# Exploring a nanobody interface with FliS

The nanobody covers a mostly helical surface of FliS, a flagellar secretion chaperone from Alicyclobacillus, where hydrophobic side chains lie among glutamines and acidic residues.

Target sequence: MSYASRASMAYKSTAVQTSNEKLVVMLYDGWLSALEIAKDAIEAGDLARAHTQLVKAQNIVNELNNTLDMQYEVSKQLRQLYEFFLRQLVEANVQKSVQPIVEQYPIVKGLRDTWEQAIKQLGVSTV

Starting nanobody: QWQLVESGGGLVQAGGSLRLSCTASGFTLPILLVGWYRQTAGNEREWVAFITSEGSTLYADSVEGRFTISRDNAKNTVYLQMNSLKPEDTAVYYCAAIAPRGLGFAIDIYWGQGTPVTVSS

This is the structural model for those sequences.
């Protein structure tokens, strides 16, 4: 096996790592989109659409939480954060209220933007 | 060598106020959230408040309206202003940072050493 073959394996590992982190940002973007659509749906009285989008947001939060659980033993303290986000989504859906969505949105956007910054720093470090 | 250094704990009478500080340093990746947990003897650490790097805040129901979290980015310091303190707020308060562990979807909580708060009567 040549040096070029080892270099190819190194690039694939880096690309997979970067793709996984970009998938996290894509999940956060889907979460933000679901929040925006749910808020608009509640304001328009389209409660079925609001329900669908709030459930989509819950599924994204659960996927992020489950991914962490599969890799590492999740501390009860980290789970409290995910439970807080899920509670806000349930409250918005049960009460058809925009207020929990309005509260959650800037936090989720902040997390999303911080992850993007971390990816840029890792990309510079690994490239 | 990451560090989280808390200060500001102490003894205070019910209805009183305290301000906790937490200074973060040495993290190589951006911190997602900085904030506070608290712990009483024999119990798990309980979430209190967090703040994002952009200043968005979140609070546990038990402290909302009484506690205010804020930050000074120039000092890498997060503050917890605790007003209208009650005896049930008595705990060891831990600064916490939620930050990427590295690759994949991994995050972790990083802990300070804790600062005791006692609310009497």
């Amino acid at each position: 096996m040549s040096y070029a073959s080892r270099a190819s394996m190194a690039y694939k590992s880096t690309a997979v790592q970067t793709s996984n982190e970009k998938l996290v940002v894509m999940l956060y973007d889907g979460w933000l989109s679901a929040l925006e659509i749910a808020k608009d749906a509640i304001e328009a009285g389209d409660l079925a659409r609001a329900h669908t989008q709030l459930v989509k947001a819950q599924n994204i939060v659960n996927e992020l939480n489950n991914t962490l659980d599969m890799q590492y033993e999740v501390s009860k303290q980290l789970r409290q954060l995910y439970e807080f986000f899920l509670r806000q989504l349930v409250e918005a859906n049960v009460q058809k209220s925009v207020q929990p969505i309005v509260e959650q949105y800037p936090i989720v956007k902040g997390l999303r933007d911080t992850w993007e910054q971390a990816i840029k720093q890792l990309g510079v470090s690994t490239v | 060598q990451w560090q989280l250094v808390e200060s500001g704990g102490g003894l205070v009478q019910a209805g009183g106020s305290l301000r906790l500080s937490c200074t973060a340093s040495g993290f190589t990746l951006p911190i997602l959230l900085v904030g506070w947990y608290r712990q009483t003897a024999g119990n798990e650490r309980e979430w209190v408040a967090f703040i994002t790097s952009e200043g968005s805040t979140l609070y546990a129901d038990s402290v909302e309206g009484r506690f205010t979290i804020s930050r000074d980015n120039a000092k890498n310091t997060v503050y917890l202003q605790m007003n209208s303190l009650k005896p049930e707020d008595t705990a060891v308060y831990y600064c916490a940072a939620i930050a990427p562990r590295g690759l994949g979807f991994a995050i972790d909580i990083y802990w300070g050493q804790g600062t005791p708060v006692t609310v009497s009567s």

Every structure and outcome here comes from computer prediction, with no laboratory measurement behind it. Each variant is compared with the baseline, the best design so far. Residues are numbered sequentially along each chain, not by an antibody scheme.

## I98W

Q: The binder's I98, in CDR3, rests against target L78. What happens when it becomes tryptophan?

A: The substitution is predicted to boost binding and enters the baseline. W98 keeps L78 and also reaches target V74, Q77, L81 and L111, suggesting that its broad ring fills a largely hydrophobic space between helices. The pose shifts too. Binder P30 trades packing against Q117 and A118 for a backbone hydrogen bond to Q117, binder L32 gains D113 and Q117, and binder L29 leaves L122.

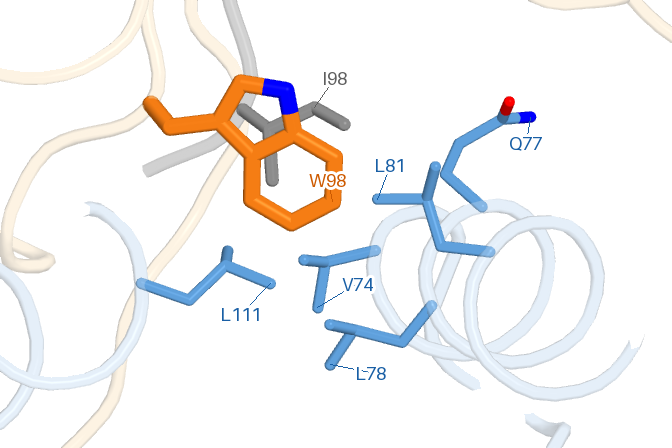
I98W, with the old side chain in gray, the new one in orange, and target V74, Q77, L78, L81 and L111 in blue. The close-ups each come from a single predicted structure, whose polar contacts are dashed; the text counts only contacts that most of the models share.

## T52L

Q: In CDR2, T52 lies against target P106 and I107. How does leucine fare there?

A: It is predicted to diminish binding sharply, and the nanobody can no longer be placed reliably. Leucine is longer and lacks threonine's hydroxyl, so it may fit poorly even beside nonpolar neighbours.

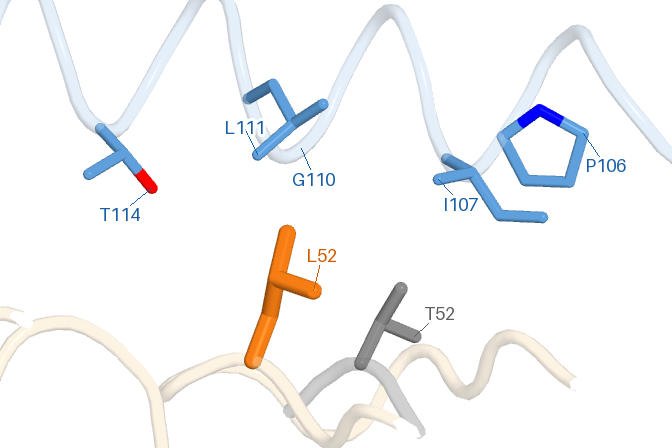
T52L beside target P106, I107, G110, L111 and T114.

## D108W

Q: D108 in CDR3 only grazes target V74. What does tryptophan do in its place?

A: Predicted binding is greatly diminished, with no dependable pose. So faint a contact does not explain the loss; the aspartate may instead help shape its own loop.

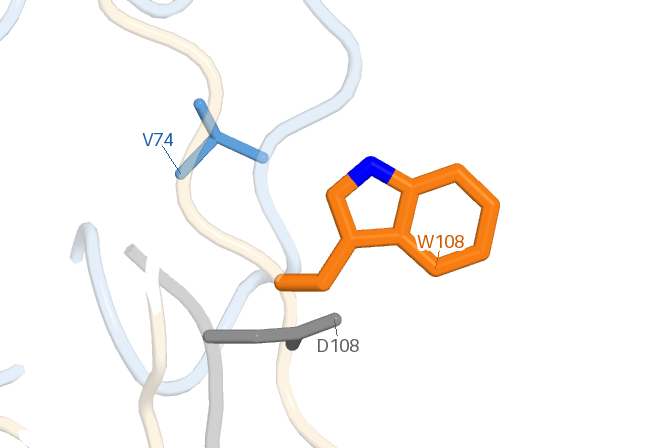
D108W beside target V74.

## I107T

Q: The binder's I107, in CDR3, meets target T114 and W115. What follows from a change to threonine?

A: This variant is predicted to diminish binding heavily, and its placement is uncertain. Threonine keeps the branched shape but is smaller and polar, which probably makes it a poor partner for the W115 ring.

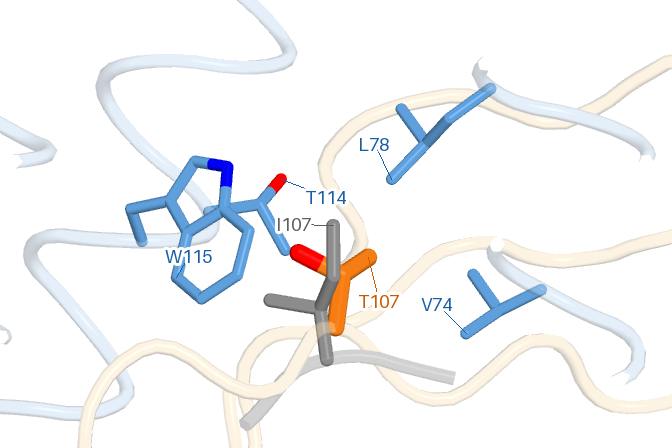
I107T laid onto the earlier pose, with target V74, L78, T114 and W115.

## W98Y

Q: W98 in CDR3 spans target V74, Q77, L78, L81 and L111. How does tyrosine compare?

A: Tyrosine greatly diminishes predicted binding and leaves the pose unresolved, so W98 stays. An aromatic ring alone seems insufficient: tyrosine offers less nonpolar surface and may bring its hydroxyl among the leucines.

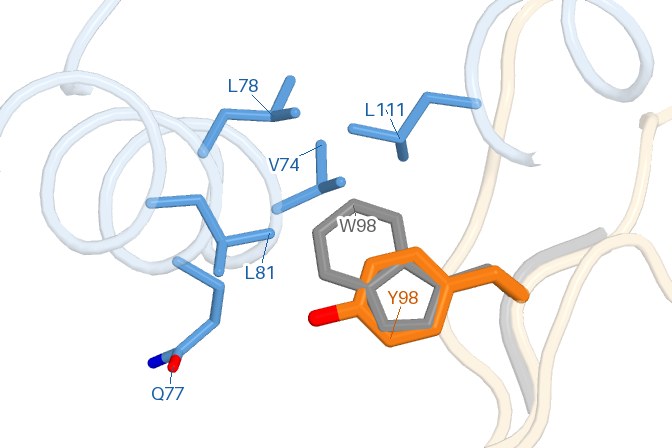
W98Y laid onto the earlier pose, with target V74, Q77, L78, L81 and L111.

## L58A

Q: L58 in CDR2 contacts target F84, F85, E103 and I107. What is the effect of alanine?

A: Binding is predicted to be much diminished, and no trustworthy complex emerges. A methyl group probably cannot fill the space that leucine occupies against this mostly hydrophobic patch.

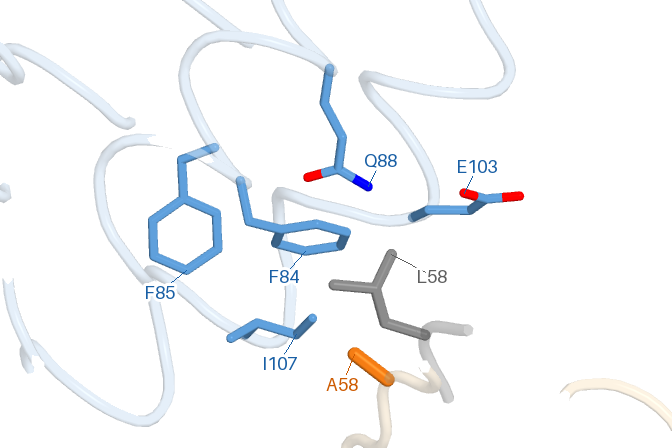
L58A among target F84, F85, Q88, E103 and I107.

## L33I

Q: L33 in CDR1 sits against target I107 and L111. What happens with its isomer, isoleucine?

A: The swap is predicted to diminish binding severely, leaving the pose in doubt. Size and hydrophobicity hardly change, so the likely cause is shape, since isoleucine branches closer to the backbone.

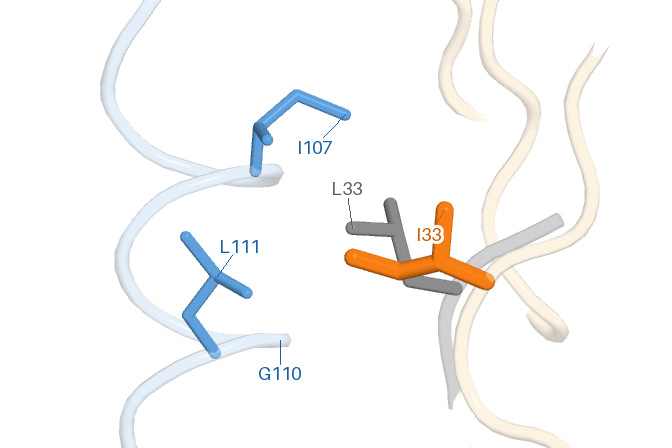
L33I near target I107, G110 and L111.

## P100L

Q: P100 in CDR3 lies along target Q117, A118 and Q121. How does the design respond to leucine?

A: Predicted binding diminishes steeply, and the new contacts cannot be assigned with confidence. Proline restricts the backbone and may hold CDR3 against this helix in a way that flexible leucine cannot.

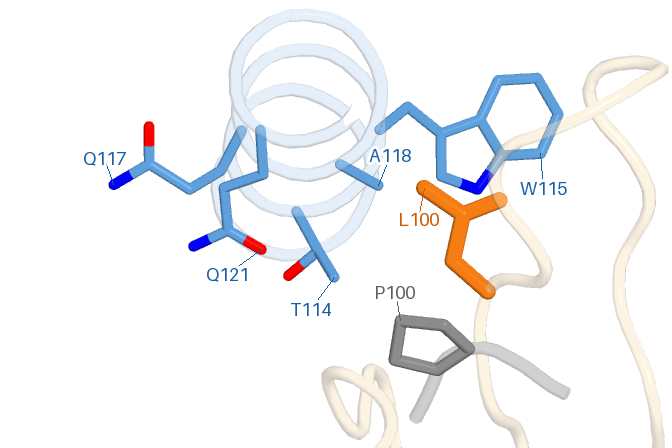
P100L alongside target T114, W115, Q117, A118 and Q121.

## A106G

Q: A106 in CDR3 brushes target W115 and A118. What comes of replacing it with glycine?

A: Glycine is predicted to boost binding, and it joins W98 in the baseline. The G106 backbone forms a hydrogen bond to target E21, while binder F105 gains contact with target Q17. Removing the methyl group plausibly gives the loop the room or flexibility to reach them.

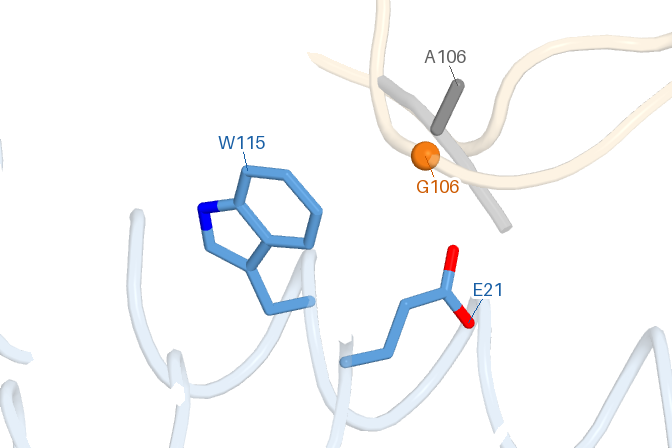
A106G with target E21 and W115.

## F50G

Q: F50 in CDR2 leans on target L81. What does glycine do here?

A: It is predicted to diminish binding markedly, with no reliable placement. Losing the ring probably leaves a gap over L81 and may also loosen the nanobody's own strand.

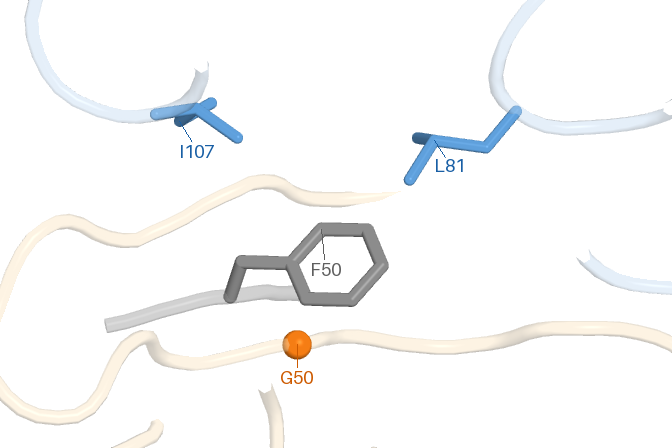
F50G near target L81 and I107.

## L58F

Q: In the current baseline, L58 of CDR2 touches target F84, E103 and I107. How does phenylalanine fare?

A: The variant has greatly diminished predicted binding and an uncertain pose. Taken with the alanine result, this suggests that the site suits leucine's particular size and shape, and that a rigid ring may crowd it.

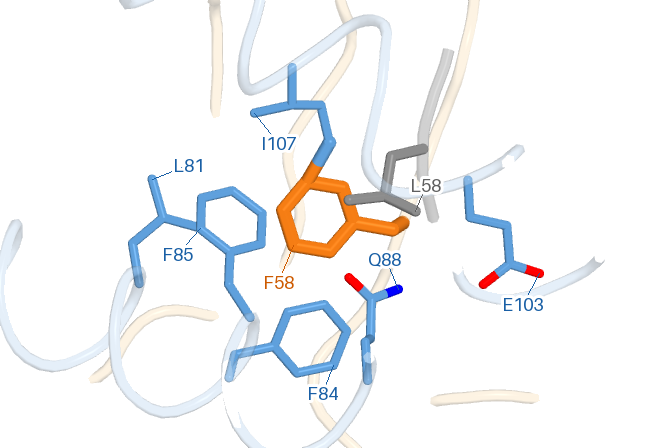
L58F among target L81, F84, F85, Q88, E103 and I107.

## P30T

Q: P30 in CDR1 makes a backbone hydrogen bond to target Q117. What happens with threonine?

A: Predicted binding is about the same, and the baseline keeps P30. T30 has no consistent target contact. Binder L29 and L32 both lose Q117, and L32 also loses D113, while binder T52 gains target I107. Either these CDR1 contacts contribute little or the new contact offsets them.

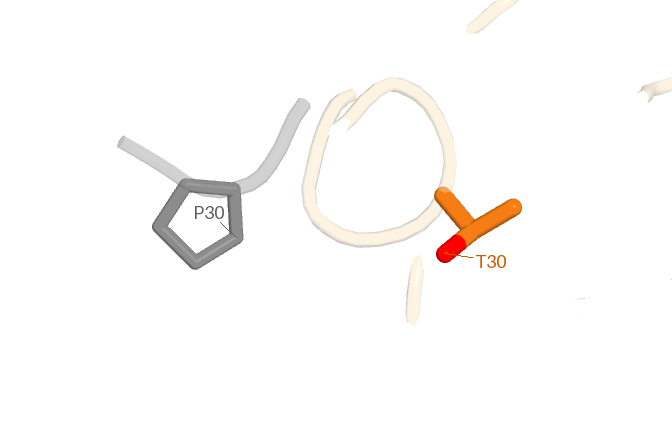
P30T with the old binder laid onto the new pose and no target residue near enough to draw.

## D108L

Q: D108 in CDR3 still makes only glancing contact with target V74. What is the result with leucine?

A: Leucine is predicted to diminish binding drastically, and the complex is poorly defined. As with tryptophan, offering V74 a hydrophobic partner apparently cannot replace whatever the aspartate supplies.

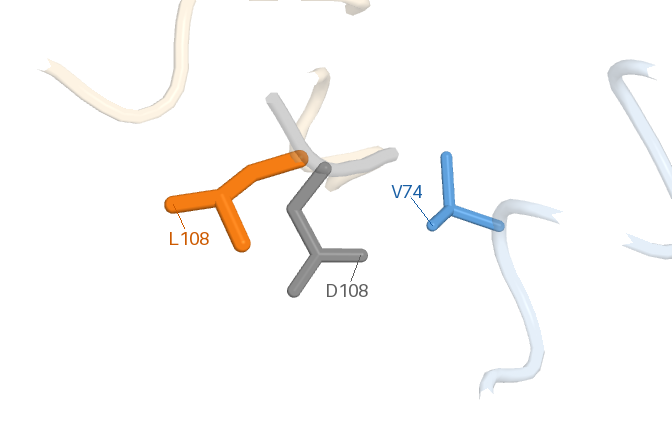
D108L laid onto the earlier pose, with target V74.

## A99Y

Q: A99 in CDR3 scarcely reaches target T114. How does tyrosine compare?

A: It leaves predicted binding essentially unchanged and is not carried forward. Y99 also just skims T114, although binder T52 gains target I107. The ring seems to be accommodated without adding useful contact.

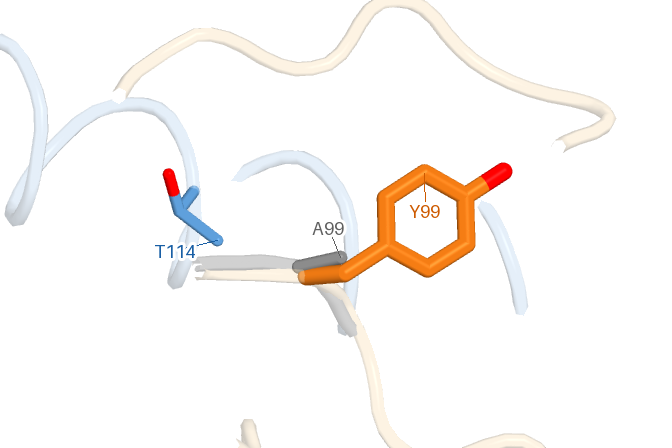
A99Y beside target T114.

## D108S

Q: What happens when D108 in CDR3, lightly touching target V74, becomes serine?

A: The substitution is predicted to diminish binding greatly. S108 still grazes V74, but binder G106 loses its hydrogen bond to target E21, and binder L29 loses target Q117. Since aromatic, aliphatic and small polar replacements all fare badly, aspartate's charge or hydrogen bonding may be what organizes CDR3.

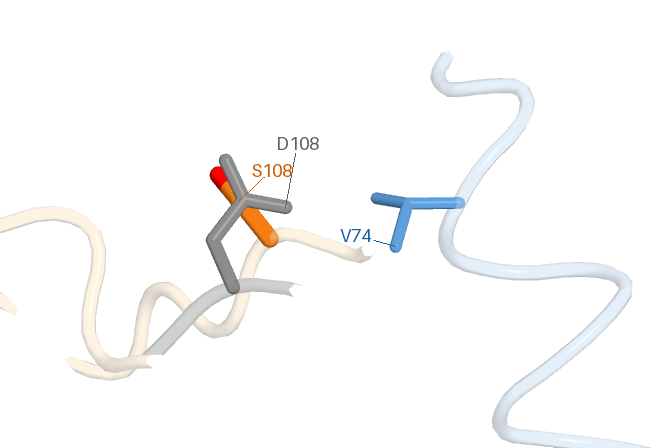
D108S beside target V74.

## The design with I98W and A106G

The best design carries I98W and A106G, which together are predicted to boost binding greatly over the starting nanobody. Its interface is modelled with confidence.

Final sequence: QWQLVESGGGLVQAGGSLRLSCTASGFTLPILLVGWYRQTAGNEREWVAFITSEGSTLYADSVEGRFTISRDNAKNTVYLQMNSLKPEDTAVYYCAAWAPRGLGFGIDIYWGQGTPVTVSS

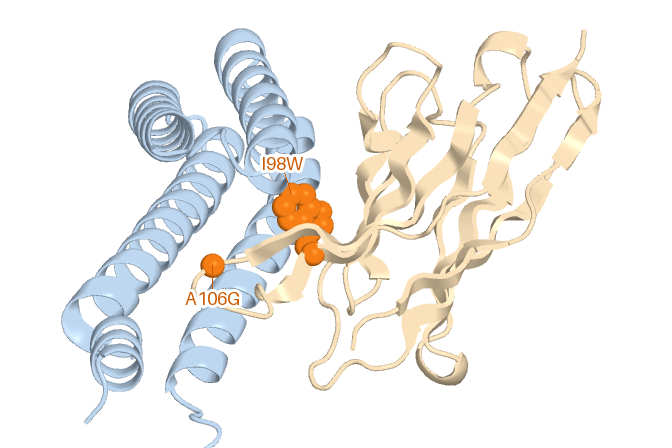
The whole final complex, with FliS in pale blue, the nanobody in pale orange, and the I98W and A106G sites as orange spheres.

## What FliS wants from a binder

The predictions favor closely fitted hydrophobic side chains across the target's helices. Binder position 98 does best with tryptophan, covering target V74, Q77, L78, L81 and L111. Around it, the preferred binder residues are L33 against target I107 and L111, F50 against L81, L58 against F84 and I107, and the compact T52 beside P106.

Elsewhere in CDR3, they favor proline at 100 along target Q117 and A118, and nonpolar isoleucine at 107 against target T114 and W115. Glycine suits position 106, where the backbone hydrogen bonds to target E21. Aspartate at 108 is worth keeping despite its minimal contact.

Binder positions 30 and 99 each tolerate the substitution tried, without benefit. The predictions argue against trimming the hydrophobic contacts, enlarging positions 52 or 58, or assuming that similar residues are interchangeable: even L33I and W98Y greatly diminish predicted binding.